Designing a Minibinder Against the Toxin RelE

The target is RelE, an addiction module toxin from unclassified Elusimicrobiota. Its site is a mostly helical surface, mixing charged and nonpolar side chains, flanked by loops.

Target sequence: MCFYRTAGGRCQACDYARAMDINHQAKAKRWFQALAEMGPELPGEYGKRLRDGIWELRIIVLHHQHRFLYSFWGNIVLVTNAFLKKSQEVPEGEIEKSIKAMADWQARRGWENL

Starting binder, 80 residues: MSARERYEERKAELREAVRRLNAAIAAVRADRTGDPELRRRLIEAMREFMRLANENPEVAEDLAEELNDGFEDFDYDRFR

The two are predicted to dock like this:
Amino acid sequence: MCFYRTAGGRCQACDYARAMDINHQAKAKRWFQALAEMGPELPGEYGKRLRDGIWELRIIVLHHQHRFLYSFWGNIVLVTNAFLKKSQEVPEGEIEKSIKAMADWQARRGWENL
Amino acid sequence: MSARERYEERKAELREAVRRLNAAIAAVRADRTGDPELRRRLIEAMREFMRLANENPEVAEDLAEELNDGFEDFDYDRFR
Repeated sequence: MCFYRTAGGRCQACDYARAMDINHQAKAKRWFQALAEMGPELPGEYGKRLRDGIWELRIIVLHHQHRFLYSFWGNIVLVTNAFLKKSQEVPEGEIEKSIKAMADWQARRGWENL
Repeated sequence: MSARERYEERKAELREAVRRLNAAIAAVRADRTGDPELRRRLIEAMREFMRLANENPEVAEDLAEELNDGFEDFDYDRFR
């Protein structure tokens, strides 16, 4: 499992996770470990398939619905971007960001930096 | 049972649920074979933790720092 970084070294998903309330971070860290161990076998209530090979990790704390988008590359789980879900629909812009992040990661051979 | 005693009981239950969740994560990580029983136990521990935290949000908030400190810190850079 790894978190996507741009060529400039920015990790939007890391920055989002570090900015979460401590209560939410405690749950997020455990959910990240569960995702790393379970991969696509993580139940749909926690990890839901969207489209174009993009999945969403659901971290729900009270009224806060944190979403981390991720994809698979062989045995690697790549977490690409995160957002707070404010509506019933996943914003198309966030899915597009995830697709672009995966393409950039592949183009720079991101698996060679693990 | 007093309100204070119920609160302390719920706090103890949430601590135990977190302990079981941490153990279940460690067991699946150590196994490497994908044992379906260990995976089922991890999912059960996740669901139990969610149930207790959602039913007792005040308790979950009061324990937040303890639960975060008691979990191994993520180095997001080590997962590249």

The binder's first helix meets target R30, Q33 and E37; its second, target W31, M38 and Y46; and its third, target I22 and K29. Its tail loop reaches target F3 and C14. Every structure and outcome here is computed, not measured. Each variant makes swaps in the parent, the best binder so far, which stays unless beaten.

What does I43→V + R47→I + E72→M + F74→Y do?

Result: It is far inferior by the score. The shorter V43 loses target P43, nonpolar I47 forfeits the salt bridge to target E45, and Y74 leaves target K29 and F32. Position 72 has no lasting contact either way.

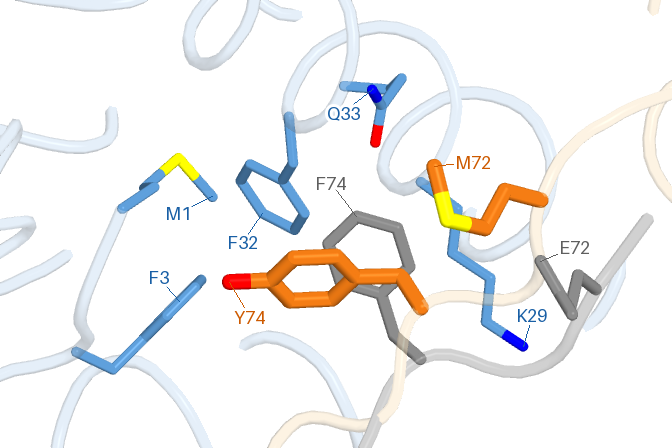
F74→Y and E72→M near target F3, K29 and F32, with old side chains gray, new ones orange and target residues blue. Only one of the repeated predictions is pictured each time, with dashes for its possible hydrogen bonds; the text counts only contacts that most of the models share.

How about L42→V + I43→Y, both in the second helix?

Result: The pair is expected to hurt greatly. The parent's residues cover target A34, M38 and P43. Shrinking one and enlarging the other may spoil that fit, but the variant cannot be placed reliably.

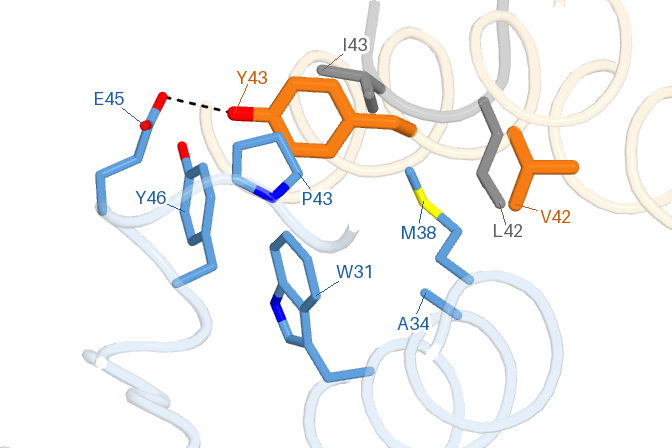
I43→Y and L42→V with target A34, M38 and P43.

What would you expect from V18→F + Y76→F?

Result: This variant is superior by the score and becomes the parent. The larger F18 rests against target R30. F76, lacking the hydroxyl, loses target F32 but keeps F3, C14, A17 and R18, adding a backbone hydrogen bond to F3. Binder D69 also gains salt bridges to target K29 and R30.

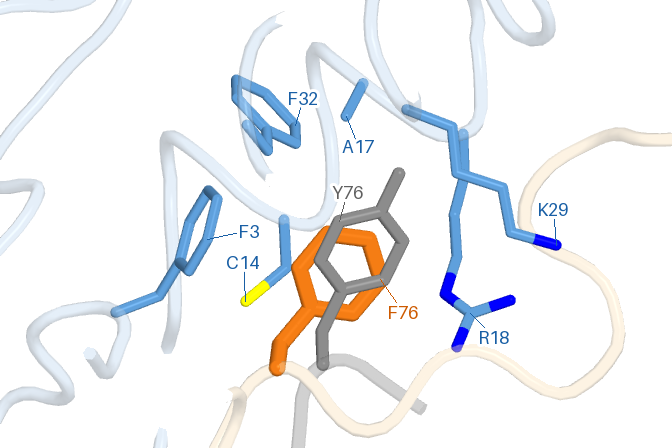
Y76→F among target F3, C14, A17 and R18.

Where does L42→V + M46→W + N68→L + R78→S lead?

Result: By the score, it is far inferior. No dependable model of the complex emerges. Binder N68 and R78 only grazed the target, whereas M46 lay against target W31, A34 and Y46, where tryptophan may be too bulky.

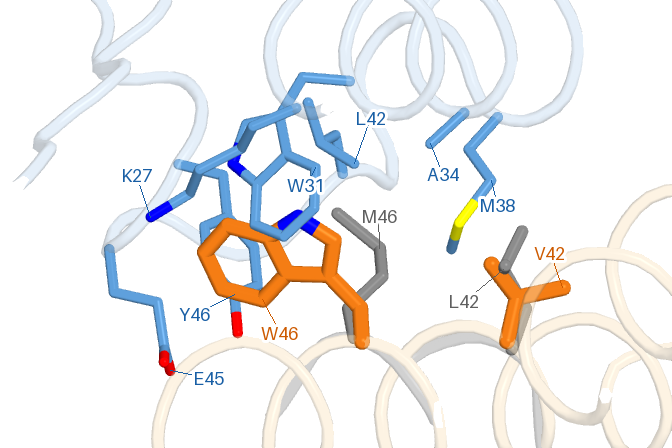
M46→W and L42→V laid onto the parent's pose, near target W31, M38 and Y46.

And P57→S + D69→E, in the third helix?

Result: These swaps are expected to hurt badly. Serine retains the contact with target L62, though it lacks proline's rigidity. The longer E69 keeps the salt bridge to target R30 but not K29. Neither swap can be blamed alone.

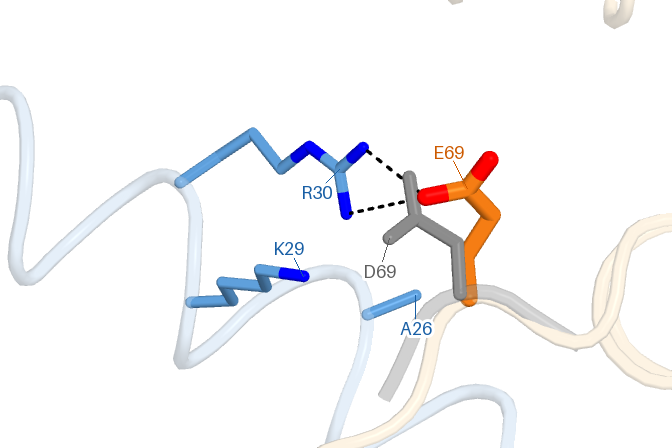
D69→E beside target K29 and R30.

What follows from L21→Y + N68→V?

Result: The variant is far inferior by the score. In the parent, L21 leans on target R30 and N68 brushes target I22. The new placement is too uncertain for contacts to explain the loss.

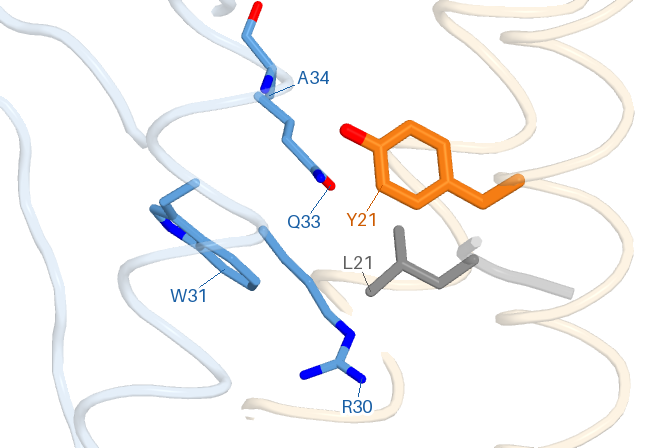
L21→Y near target R30, W31 and Q33.

How does the tail take F71→T + F76→L?

Result: The change is expected to hurt greatly. F71 nestled among target A17, Q25, A28, K29 and F32, while small, polar threonine holds none steadily. L76 keeps only target F3 and C14. The rings probably fill space that smaller side chains cannot.

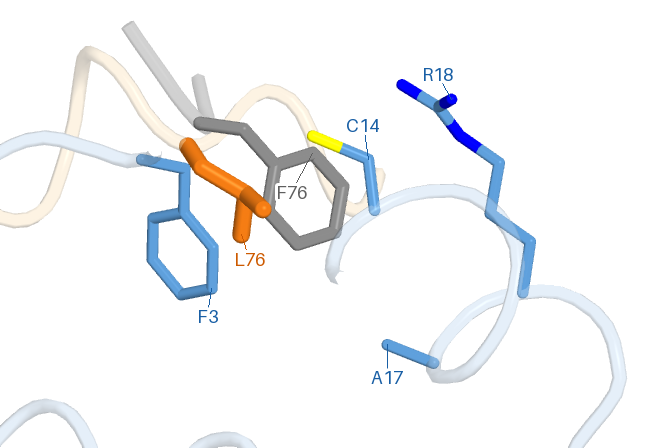
F76→L with target F3, C14, A17 and R18.

What of M46→I + F76→Y, which restores the starting tyrosine?

Result: It is far inferior by the score. Branched I46 retains target W31 but loses A34 and Y46, perhaps lacking methionine's reach. Y76 gives up target R18 and the backbone bond to target F3.

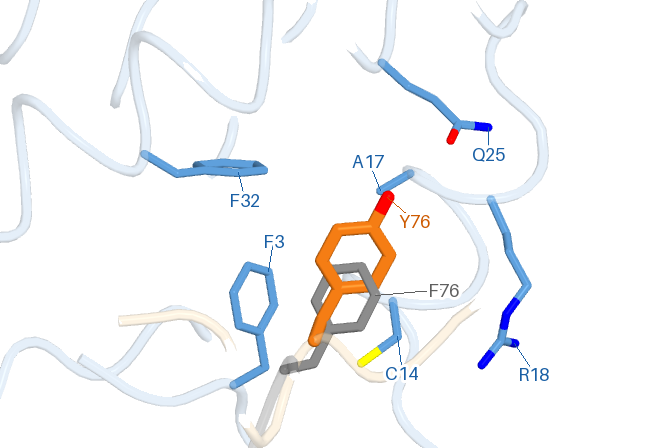
F76→Y near target F3, C14, A17 and R18.

How does M46→V + F71→W + F76→E + F79→M compare?

Result: Together they are expected to hurt severely. W71 preserves the ring's packing, and M79 touches target M1, F3 and F32. However, V46 reaches only target W31, and E76 loses most of its contacts, plausibly because charge suits that largely nonpolar patch poorly.

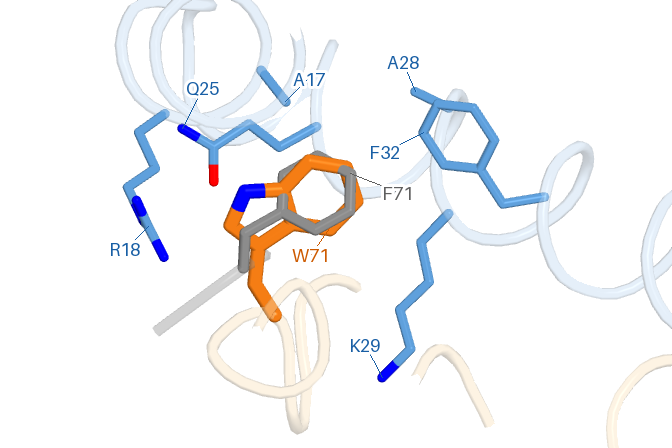
F71→W among target Q25, A28, K29 and F32.

What happens when acids become aromatics, in E65→Y + D69→W?

Result: This variant proves far inferior by the score. Y65 settles onto target I22, previously just grazed, but uncharged W69 loses the salt bridges to target K29 and R30 and finds no stable replacement.

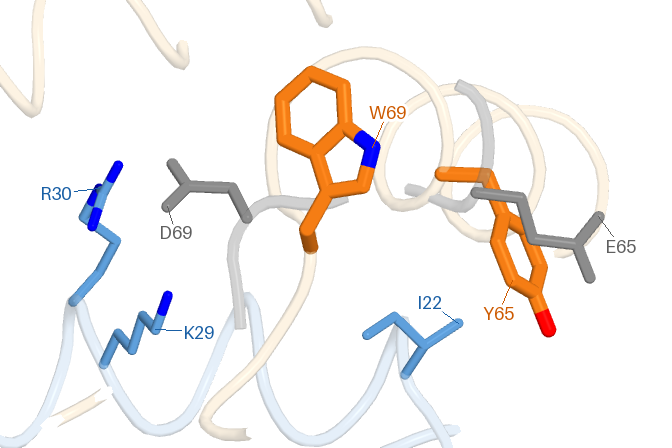
D69→W and E65→Y with target I22, K29 and R30.

What does R47→Y + F76→V bring?

Result: It is expected to hurt greatly. Y47 trades the salt bridge to target E45 for a hydrogen bond and contacts target P43 and Y46. V76, probably too short, loses target A17 and R18.

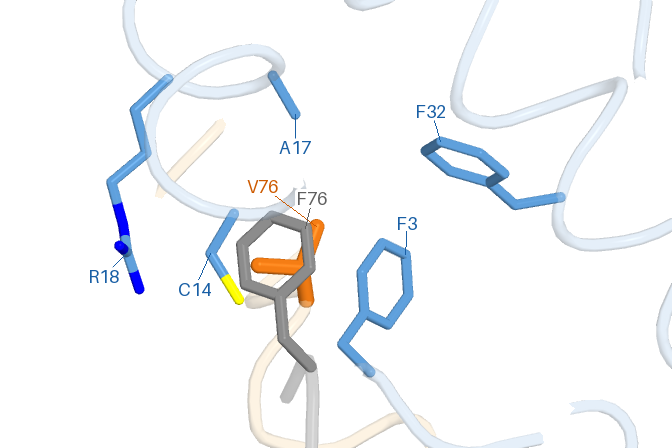
F76→V near target F3, C14, A17 and R18.

And the broader R47→Y + F71→V + F76→V + D77→V?

Result: By the score, this is far inferior. The binder shifts, leaving V71 with only target K29 and V76 with only target C2. The salt bridges from binder 47 and 77 to target E45 and R5 disappear, although V77 picks up target M1.

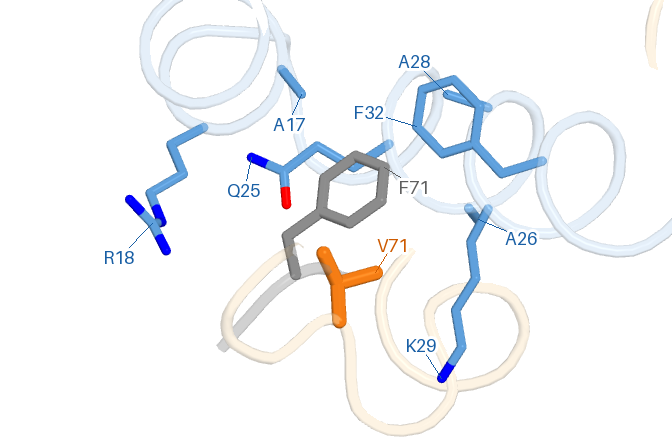
F71→V with target Q25, A28, K29 and F32.

What do you make of I25→L + I43→L + M50→D + D69→E?

Result: The set is expected to help, and becomes the parent. L25 adds target A34, and L43 adds target Y46. D50 turns simple packing against target K27 into a salt bridge and touches target W31. These gains may outweigh E69's fading contact with target K29 and R30, though no swap is tested alone.

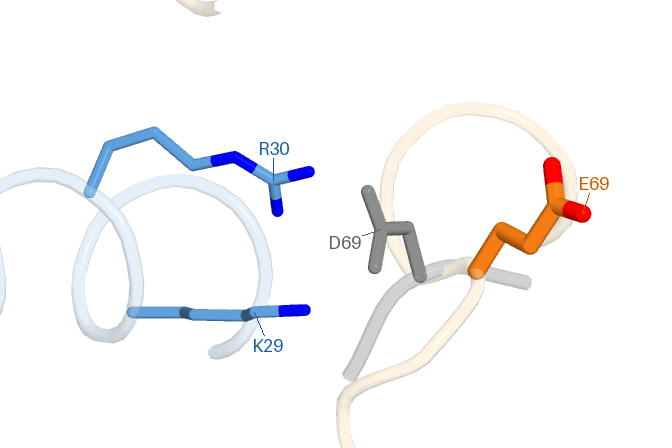
D69→E alongside target K29 and R30.

How does F18→A + A53→M fare?

Result: Superior by the score, it is the next parent. A18 nearly lets go of target R30, while the longer M53 reaches target N23, which alanine did not. The ring at binder 18 thus appears dispensable here.

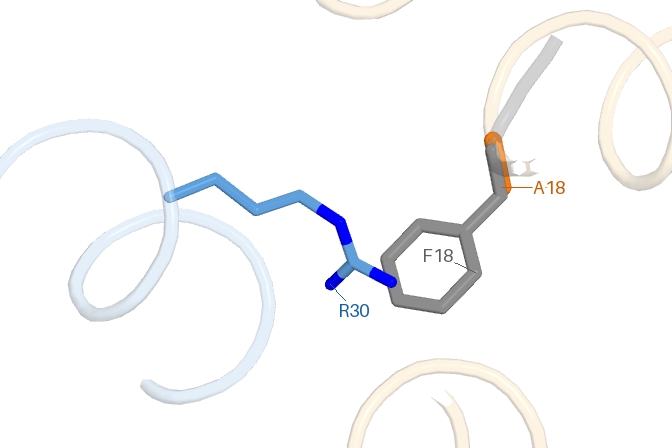
F18→A beside target R30.

What comes of L42→Y + M53→I?

Result: The swaps are expected to hurt. Y42 adds target A34 and E37, but I53 loses target N23, and binder N22 and L25 lose target R30. The tyrosine may displace the neighboring helix.

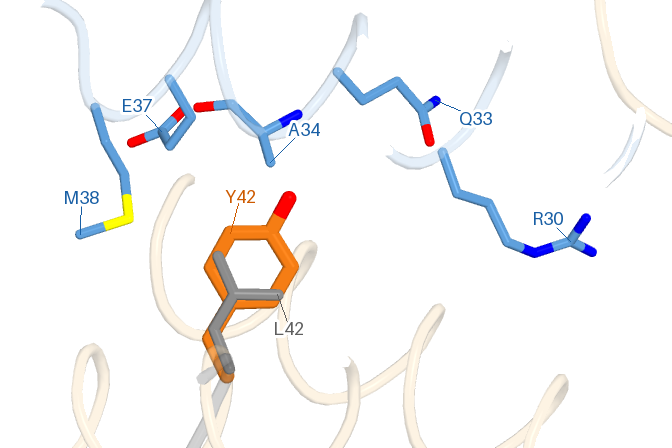
L42→Y near target A34, E37 and M38.

What about L25→W + M46→Y?

Result: It is inferior by the score. W25 exchanges target R30 for E37. The new tyrosine bonds to target R30's backbone but loses target Y46. Binder V28 and R29 come off target E37, suggesting crowding.

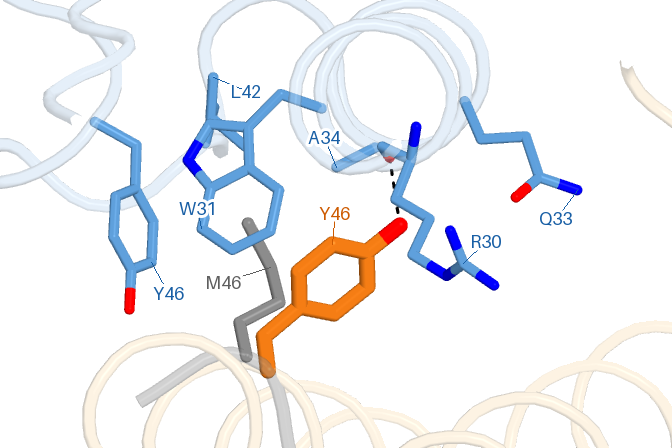
M46→Y among target R30, W31, A34 and Y46.

The best design is therefore the F18→A + A53→M variant, far superior to the start by the score, with a confidently predicted interface. Its net changes are V18→A + I25→L + I43→L + M50→D + A53→M + D69→E + Y76→F.

Final sequence: MSARERYEERKAELREAARRLNAALAAVRADRTGDPELRRRLLEAMREFDRLMNENPEVAEDLAEELNEGFEDFDFDRFR

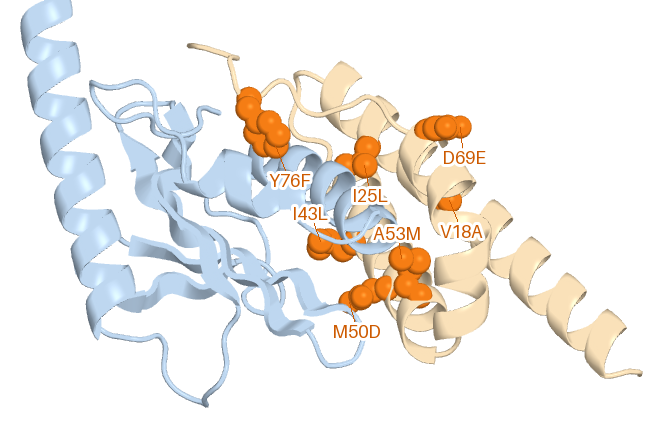
The final complex, target pale blue and binder pale orange, with side chains changed from the start as orange spheres.

So what does this target want? The predictions favor leucine at binder 25, 42 and 43 and methionine at 46, covering target W31, A34, M38, P43 and Y46. They favor phenylalanine in the tail: binder 71 against target K29, R30 and Q33, and binder 74 and 76 around target F3 and F32. The favored design also pairs charges, binder R39, R47, D50 and D77 with target E41, E45, K27 and R5 respectively, while binder L21 and N22 hold target R30 and binder M53 reaches target N23.

The predictions disfavor aromatics at binder 21, 25, 42, 43 and 46, valine or isoleucine at 46, small or charged replacements for the tail's rings, and loss of the charge at 47. Because swaps always come in groups, each of these preferences remains an inference.